A glutamate on one helix of the target, an antibiotic biosynthesis monooxygenase from Proteus, is the landmark of this site: the starting nanobody surrounds it with CDR2 side chains, while CDR3 reaches toward a largely hydrophobic patch nearby.

Target: MIKVIAEDFIKSGSIETVLPLYQELVKASQQEALCISYDLFVDEKDPGHFIFIESWPNKEALDIHCNSEHFRRIIPMIKQYTKAESKITLVNSVFDKNID

Starting nanobody: EVQLLESGGGEVQPGGSLRLSCAASGFTFSDALMSWYRQAPGKQREWVSVISKSGLTEYAESVKGRFTISRDNAKNTLYLQMSSLRAEDTAVYYCARTRIIGYDPYDDSWGQGTLVTVKP

Predicted complex (target, then binder):
Amino acid sequence: MIKVIAEDFIKSGSIETVLPLYQELVKASQQEALCISYDLFVDEKDPGHFIFIESWPNKEALDIHCNSEHFRRIIPMIKQYTKAESKITLVNSVFDKNID
Amino acid sequence: EVQLLESGGGEVQPGGSLRLSCAASGFTFSDALMSWYRQAPGKQREWVSVISKSGLTEYAESVKGRFTISRDNAKNTLYLQMSSLRAEDTAVYYCARTRIIGYDPYDDSWGQGTLVTVKP
């Protein structure tokens, strides 16, 4: 299992514009057969700092997500409203998790 | 040089089946993310399906349950089994090699396409 932290930095005047795009992206991504979880959060101290927390079975599943119709269409639309380059971090658990 | 050659298109009645093939050369096929696209007359090219090197798949909603993507790494061949065909499936079908650079997909190689015609 791979976990992804993806951070977008949206211009303050564009937040209302990107929210419907984000909503569509999240819904479609959650419906992908390979998606374990896909959730969007906002930084409590910065309403333009959006944080995706995603889980995928492996890197190949993430690559399929990045090749999806909704990703290929929606991400470039959101990119027009960013104030800084997105930050993407692939993370692993520090401690083993044995799930019953 | 990367080469992709689609075949297996033709005319079919509604509800019929076809299997498309894509012969690949000039790259390590077994490591590649491979996709099918289609383009109906007067429309933009649309994504149909993708398969990873290990066989993980995803499909456009319009073809789920009717189309099956597969690969034979020993033969360097990508397949699309199409069933329950409808008039709206009429299009030129293309295979493509897709690279992911960072989180950006990039289709860097395309075949010439094979025409599928579903009679009304």

All structures and outcomes here come from computational prediction of the interface, not from measurement. Numbering is sequential along each chain, with no antibody scheme. Each variant is built on and compared with the reference, meaning the best design so far.

S54I/P105L alters two loops of the starting nanobody. In CDR2, S54 hydrogen-bonds to that glutamate, target E60, and in CDR3, P105 rests against target C66, F71 and R72. The variant ranks worse and has no reliable predicted pose, so neither substitution can be singled out.

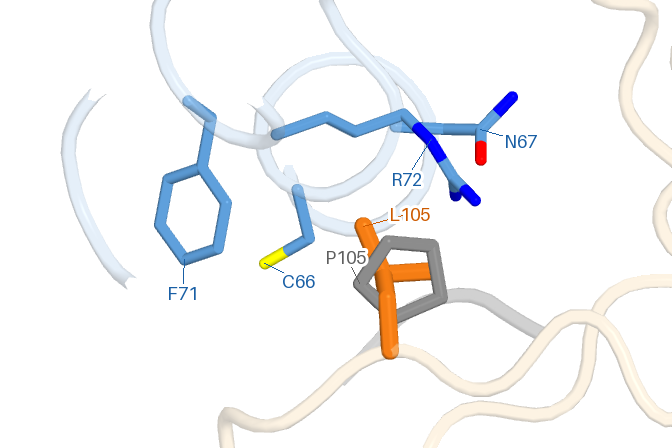
P105L, with the old side chain gray, the new one orange, and target C66, N67, F71 and R72 blue. Only one of the repeated predictions is pictured each time, with dashes for its possible hydrogen bonds; the text follows the consensus of the predictions, so the two can differ.

V50M/Y103V lengthens a CDR2 residue touching target I64 and shrinks a CDR3 residue lying across target L62, C66, I88 and L90. It ranks worse. The complex cannot be modelled with confidence, leaving both crowding by methionine and loss of the ring as possible causes.

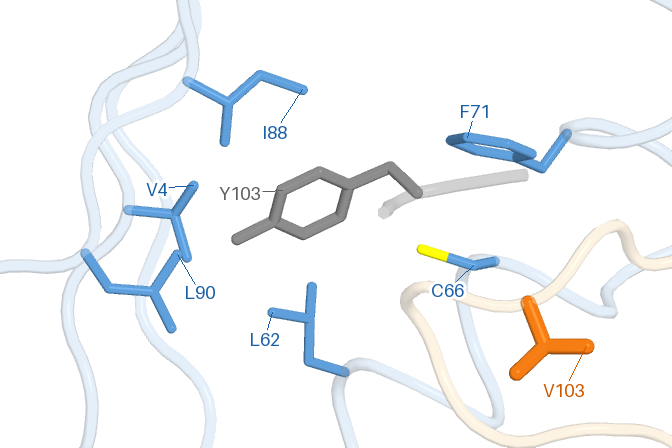
Y103V overlaid on the reference pose, with target V4, L62, C66, F71, I88 and L90.

E58L replaces a CDR2 glutamate that touches target I64 and sits near the like-charged target E32. The ranking is about the same, so E58 stays. Leucine contacts target E32, I64 and S68, but removing the apparent repulsion brings no clear benefit here.

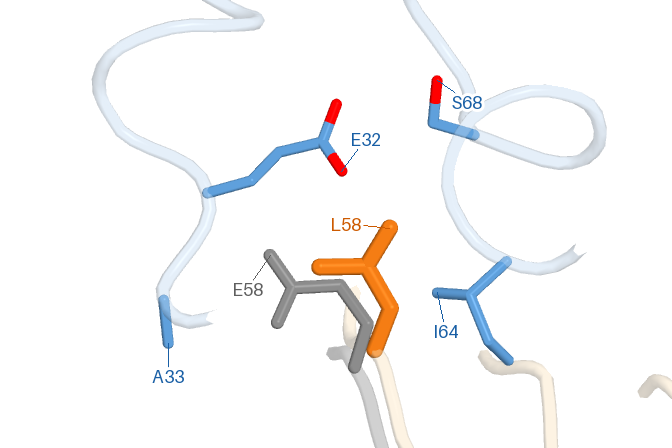
E58L beside target E32, A33, I64 and S68.

E58R reverses the charge of the same glutamate next to target E32 and I64. This ranks worse, with no dependable pose. Arginine could in principle pair with the target's acid, but its length or charge may fit the surroundings poorly.

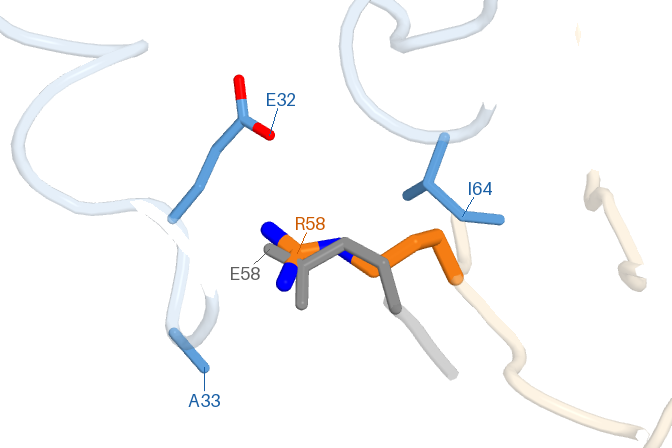
E58R beside target E32, A33 and I64.

L56V shortens a CDR2 leucine that leans on target L34 and E60. The variant ranks worse. Its placement is uncertain, though a plausible reading is that valine cannot reach the surface leucine covers.

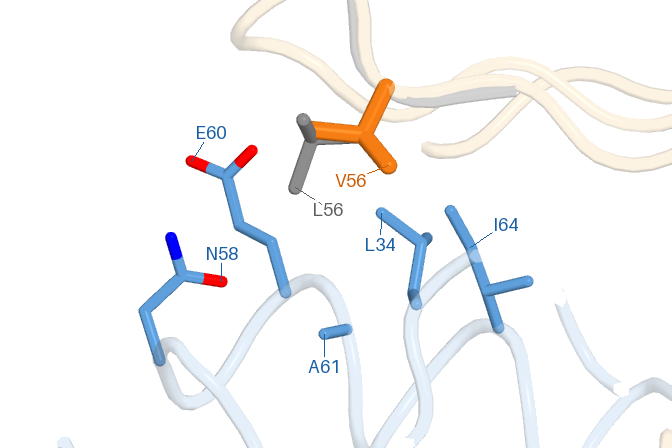
L56V overlaid on the reference pose, with target L34, N58, E60, A61 and I64.

S35H puts a ring in place of the CDR1 serine that hydrogen-bonds to target N67. It ranks level with the reference and is not kept. Histidine lies against N67 without that bond, and target R72 trades a salt bridge with binder D107 for a hydrogen bond with binder T98. Gains and losses may cancel.

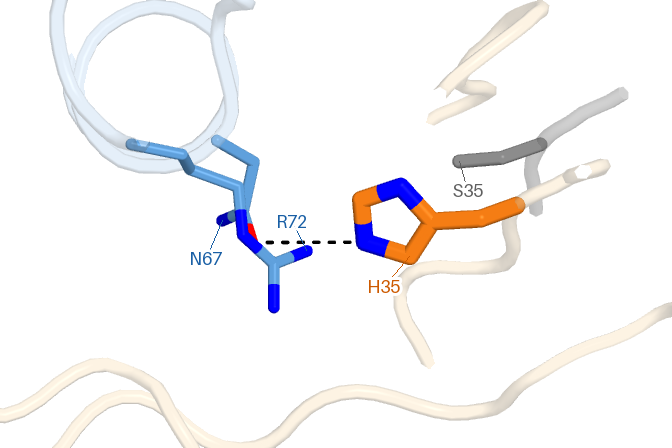
S35H with target N67 and R72.

L33I/Y106Q changes two lightly engaged residues: L33 in CDR1 grazes target D63, I64 and N67, and Y106 in CDR3 grazes target R72. The ranking hardly moves, and the starting design remains the reference. I33 settles against target D63 and Q106 stays peripheral, while binder S35 loses its bond to target N67.

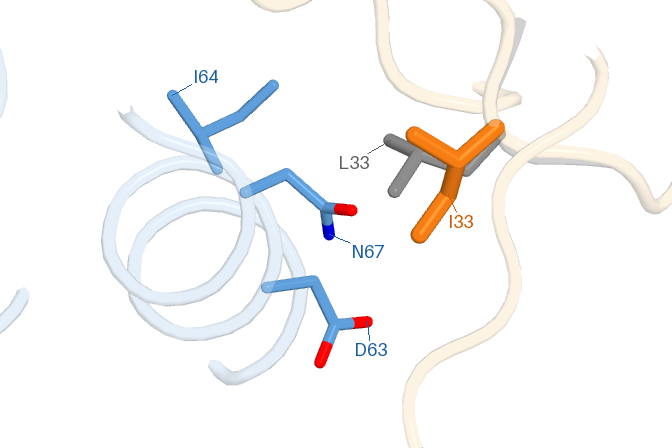
L33I with target D63, I64 and N67.

D104S removes a negative charge from CDR3, where the aspartate only brushes target K79. It ranks far better and becomes the reference. Serine itself scarcely meets target C66, so its own contacts do not explain the gain. Elsewhere, binder E58 gains hydrogen bonds to the backbone of target A33 and L34, and binder D107 loses its salt bridge. Perhaps the altered loop lets the whole nanobody seat differently.

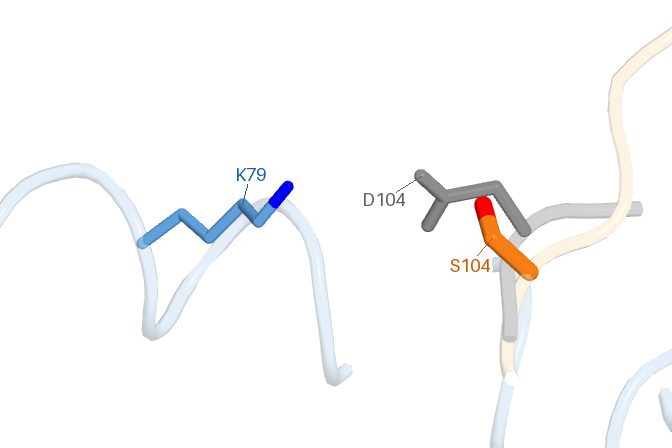
D104S with target K79.

Y103R replaces a tyrosine that now nestles among target V4, A6, L62, C66, F71 and I88 and hydrogen-bonds to target E54. The result ranks far worse. Arginine forms a salt bridge with E54 but covers less of the hydrophobic patch, and binder E58 loses its bonds to the target backbone. The charge pair probably cannot repay those losses.

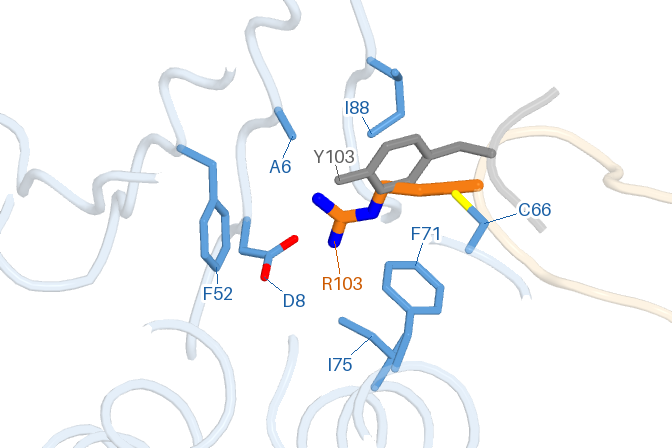
Y103R among target A6, D8, F52, C66, F71, I75 and I88.

S54K offers a positive charge to target E60, which the serine holds through both backbone and side chain. It ranks worse. Lysine keeps the backbone hydrogen bond but forms no salt bridge, and binder K53 loses contact with E60. A long side chain may be awkward in this turn.

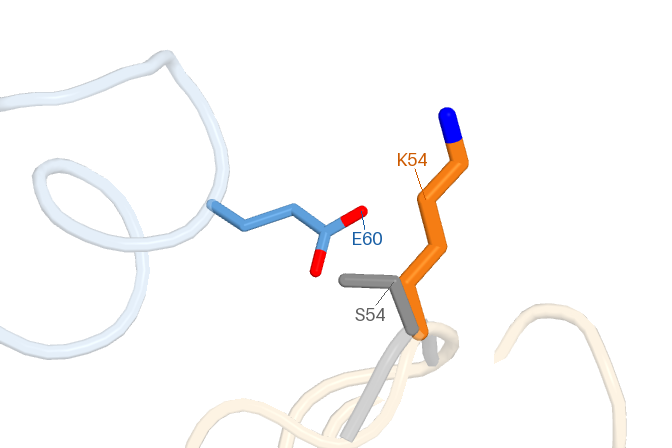
S54K with target E60.

G102M adds a side chain to a CDR3 glycine in marginal contact with target K59 and D63. This variant ranks far worse and yields no trustworthy pose. The loop may need glycine's small size or backbone freedom.

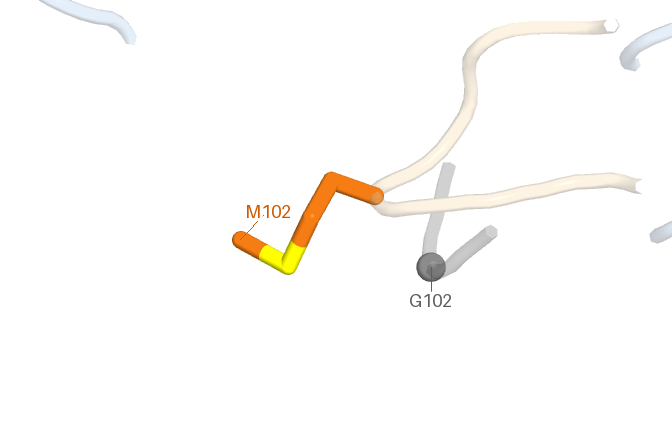
G102M, with no target residue close enough to be drawn.

P105D swaps the proline lying on target C66, F71 and R72 for an acid. It ranks better and is carried forward. Aspartate makes no lasting target contact, but its neighbors rearrange: binder S104 hydrogen-bonds to target K79, and binder Y106 to the backbone of target C66, while binder Y103 leaves target E54 and L62. Releasing proline's constraint likely reshapes the loop.

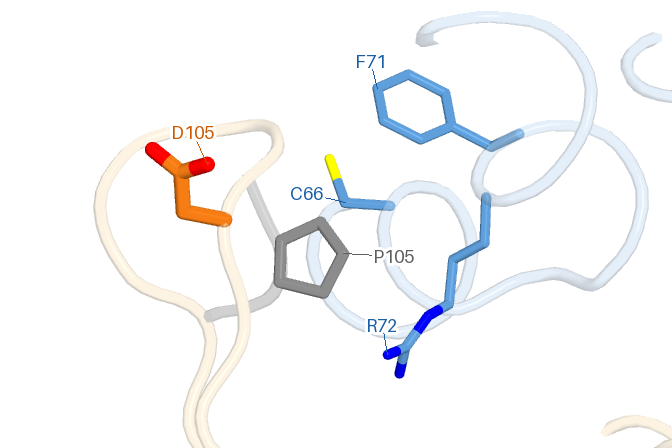
P105D with target C66, F71 and R72.

L33Q makes a CDR1 residue polar where it now touches target N67. The variant ranks worse. Glutamine gains a hydrogen bond to the backbone of target I64, but binder T98, I100 and Y103 all lose packing, which suggests the bond comes at CDR3's expense.

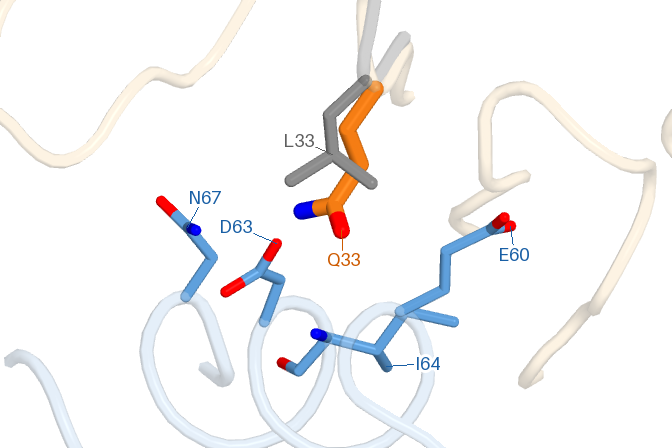
L33Q with target E60, D63, I64 and N67.

S54G strips away the hydroxyl that bonds to target E60. The ranking is essentially unchanged, and serine stays. Glycine retains the backbone hydrogen bond, so the hydroxyl looks dispensable, and lysine's earlier trouble more likely comes from bulk or charge.

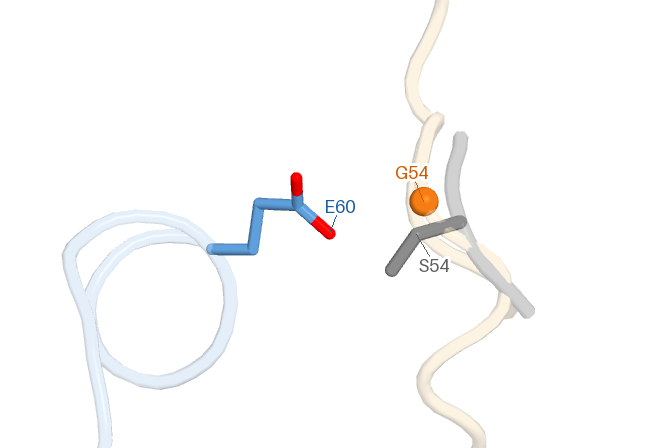
S54G with target E60.

E58L/Y103R combines two substitutions already seen separately. In this reference, E58 contacts target E32 and I64 and bonds to the backbone of target A33 and L34, while Y103 touches only target I88 and L90. The pair ranks better and becomes the reference. L58 lies against target E32, I64 and S68, and R103 forms a salt bridge with target D8 while resting on target I75 and I88. The binder's framework W47 also gains a hydrogen bond to the backbone of target N67.

Neither substitution is tested alone in this background, so the credit cannot be divided. Possibly P105D leaves tyrosine with less to lose and puts a different acid within arginine's reach.

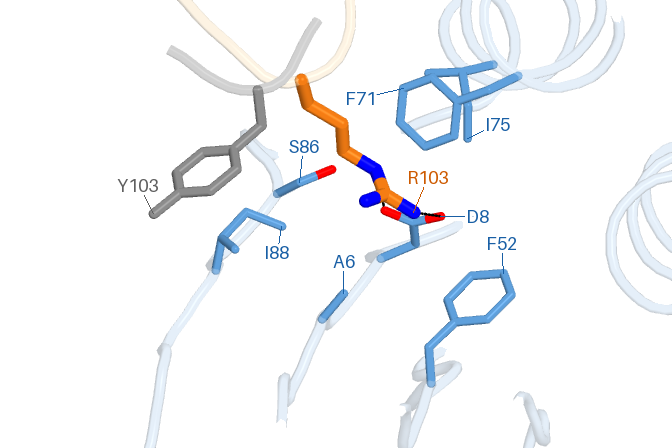
Y103R among target A6, D8, F52, F71, I75, S86 and I88.

K53F/Y106E replaces a CDR2 lysine resting on target E60 and the tyrosine that now lies on target C66 and R72, bonded to the C66 backbone. It ranks far worse, without a credible pose. Losing either the positive charge beside E60 or the tyrosine's contacts could be responsible.

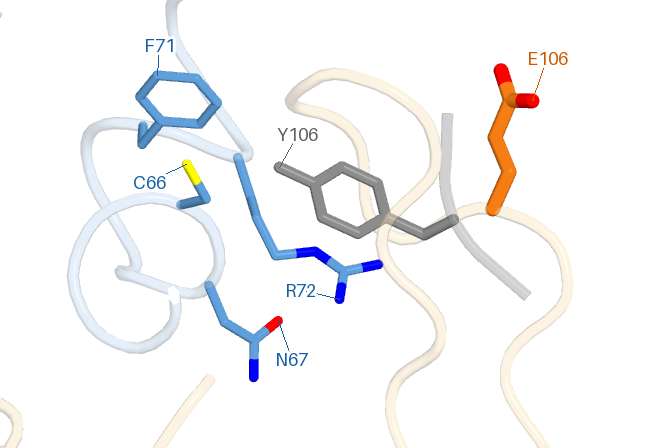
Y106E overlaid on the reference pose, with target C66, N67, F71 and R72.

L56M puts a longer, flexible side chain where leucine covers target L34, E60 and A61. The two rank about equally, so leucine stays. Methionine preserves those contacts and adds target N58, consistent with this position needing more reach than valine offers.

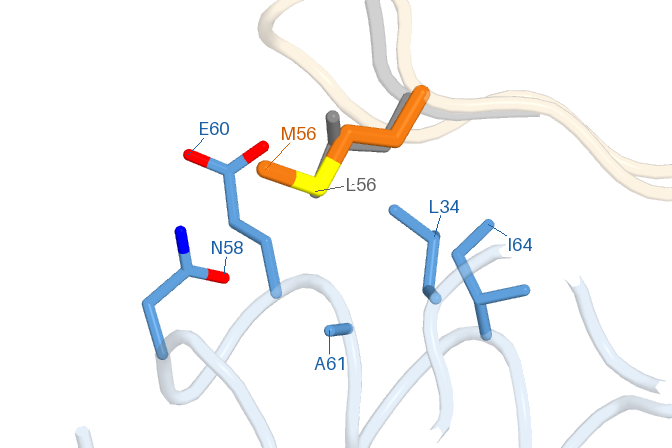
L56M with target L34, N58, E60, A61 and I64.

S54G/Y106I removes both the hydroxyl at target E60 and the aromatic ring at target C66 and R72. The variant ranks far worse. I106 touches only R72, and binder S35 loses its bond to target N67. Since S54G alone is neutral in the previous reference, losing the tyrosine is the likelier cause.

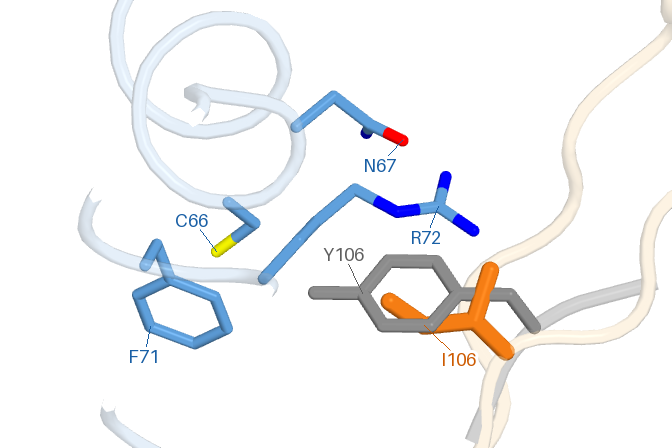
Y106I with target C66, N67, F71 and R72.

The best design overall carries E58L/Y103R/D104S/P105D. It ranks far better than the start, and its interface is predicted with confidence.

Final nanobody: EVQLLESGGGEVQPGGSLRLSCAASGFTFSDALMSWYRQAPGKQREWVSVISKSGLTLYAESVKGRFTISRDNAKNTLYLQMSSLRAEDTAVYYCARTRIIGRSDYDDSWGQGTLVTVKP

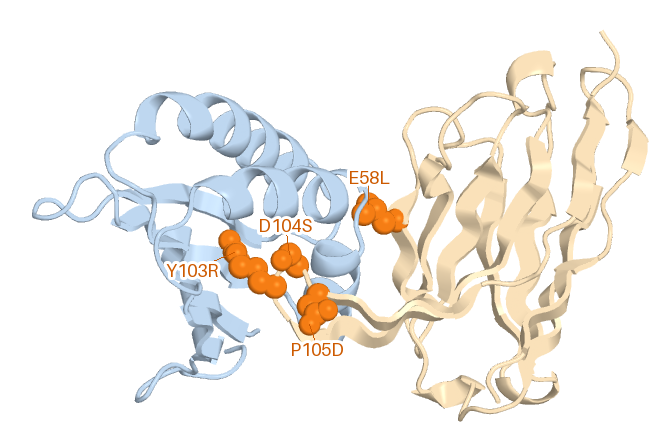
The final complex, with the target pale blue, the binder pale orange, and side chains that differ from the start as orange spheres.

Against this target, the predictions favor a CDR2 that holds target E60 through binder S52 and the backbone of a small residue at 54, with leucine or methionine at 56. Binder V50 and L58 give target I64 hydrophobic cover, while binder S35 and W47 hydrogen-bond to target N67.

In CDR3, they favor glycine at 102, serine at 104 near target K79, and aspartate over proline at 105. With that loop, tyrosine at 106 suits target C66 and R72, binder D108 pairs with R72, and arginine at 103, introduced together with L58, reaches target D8.

The predictions argue against valine at 56, lysine at 54, arginine at 58, glutamine at 33 and methionine at 102. They also disfavor trading a well-packed tyrosine at 103 for a salt bridge, so check what that ring covers in your current model before replacing it.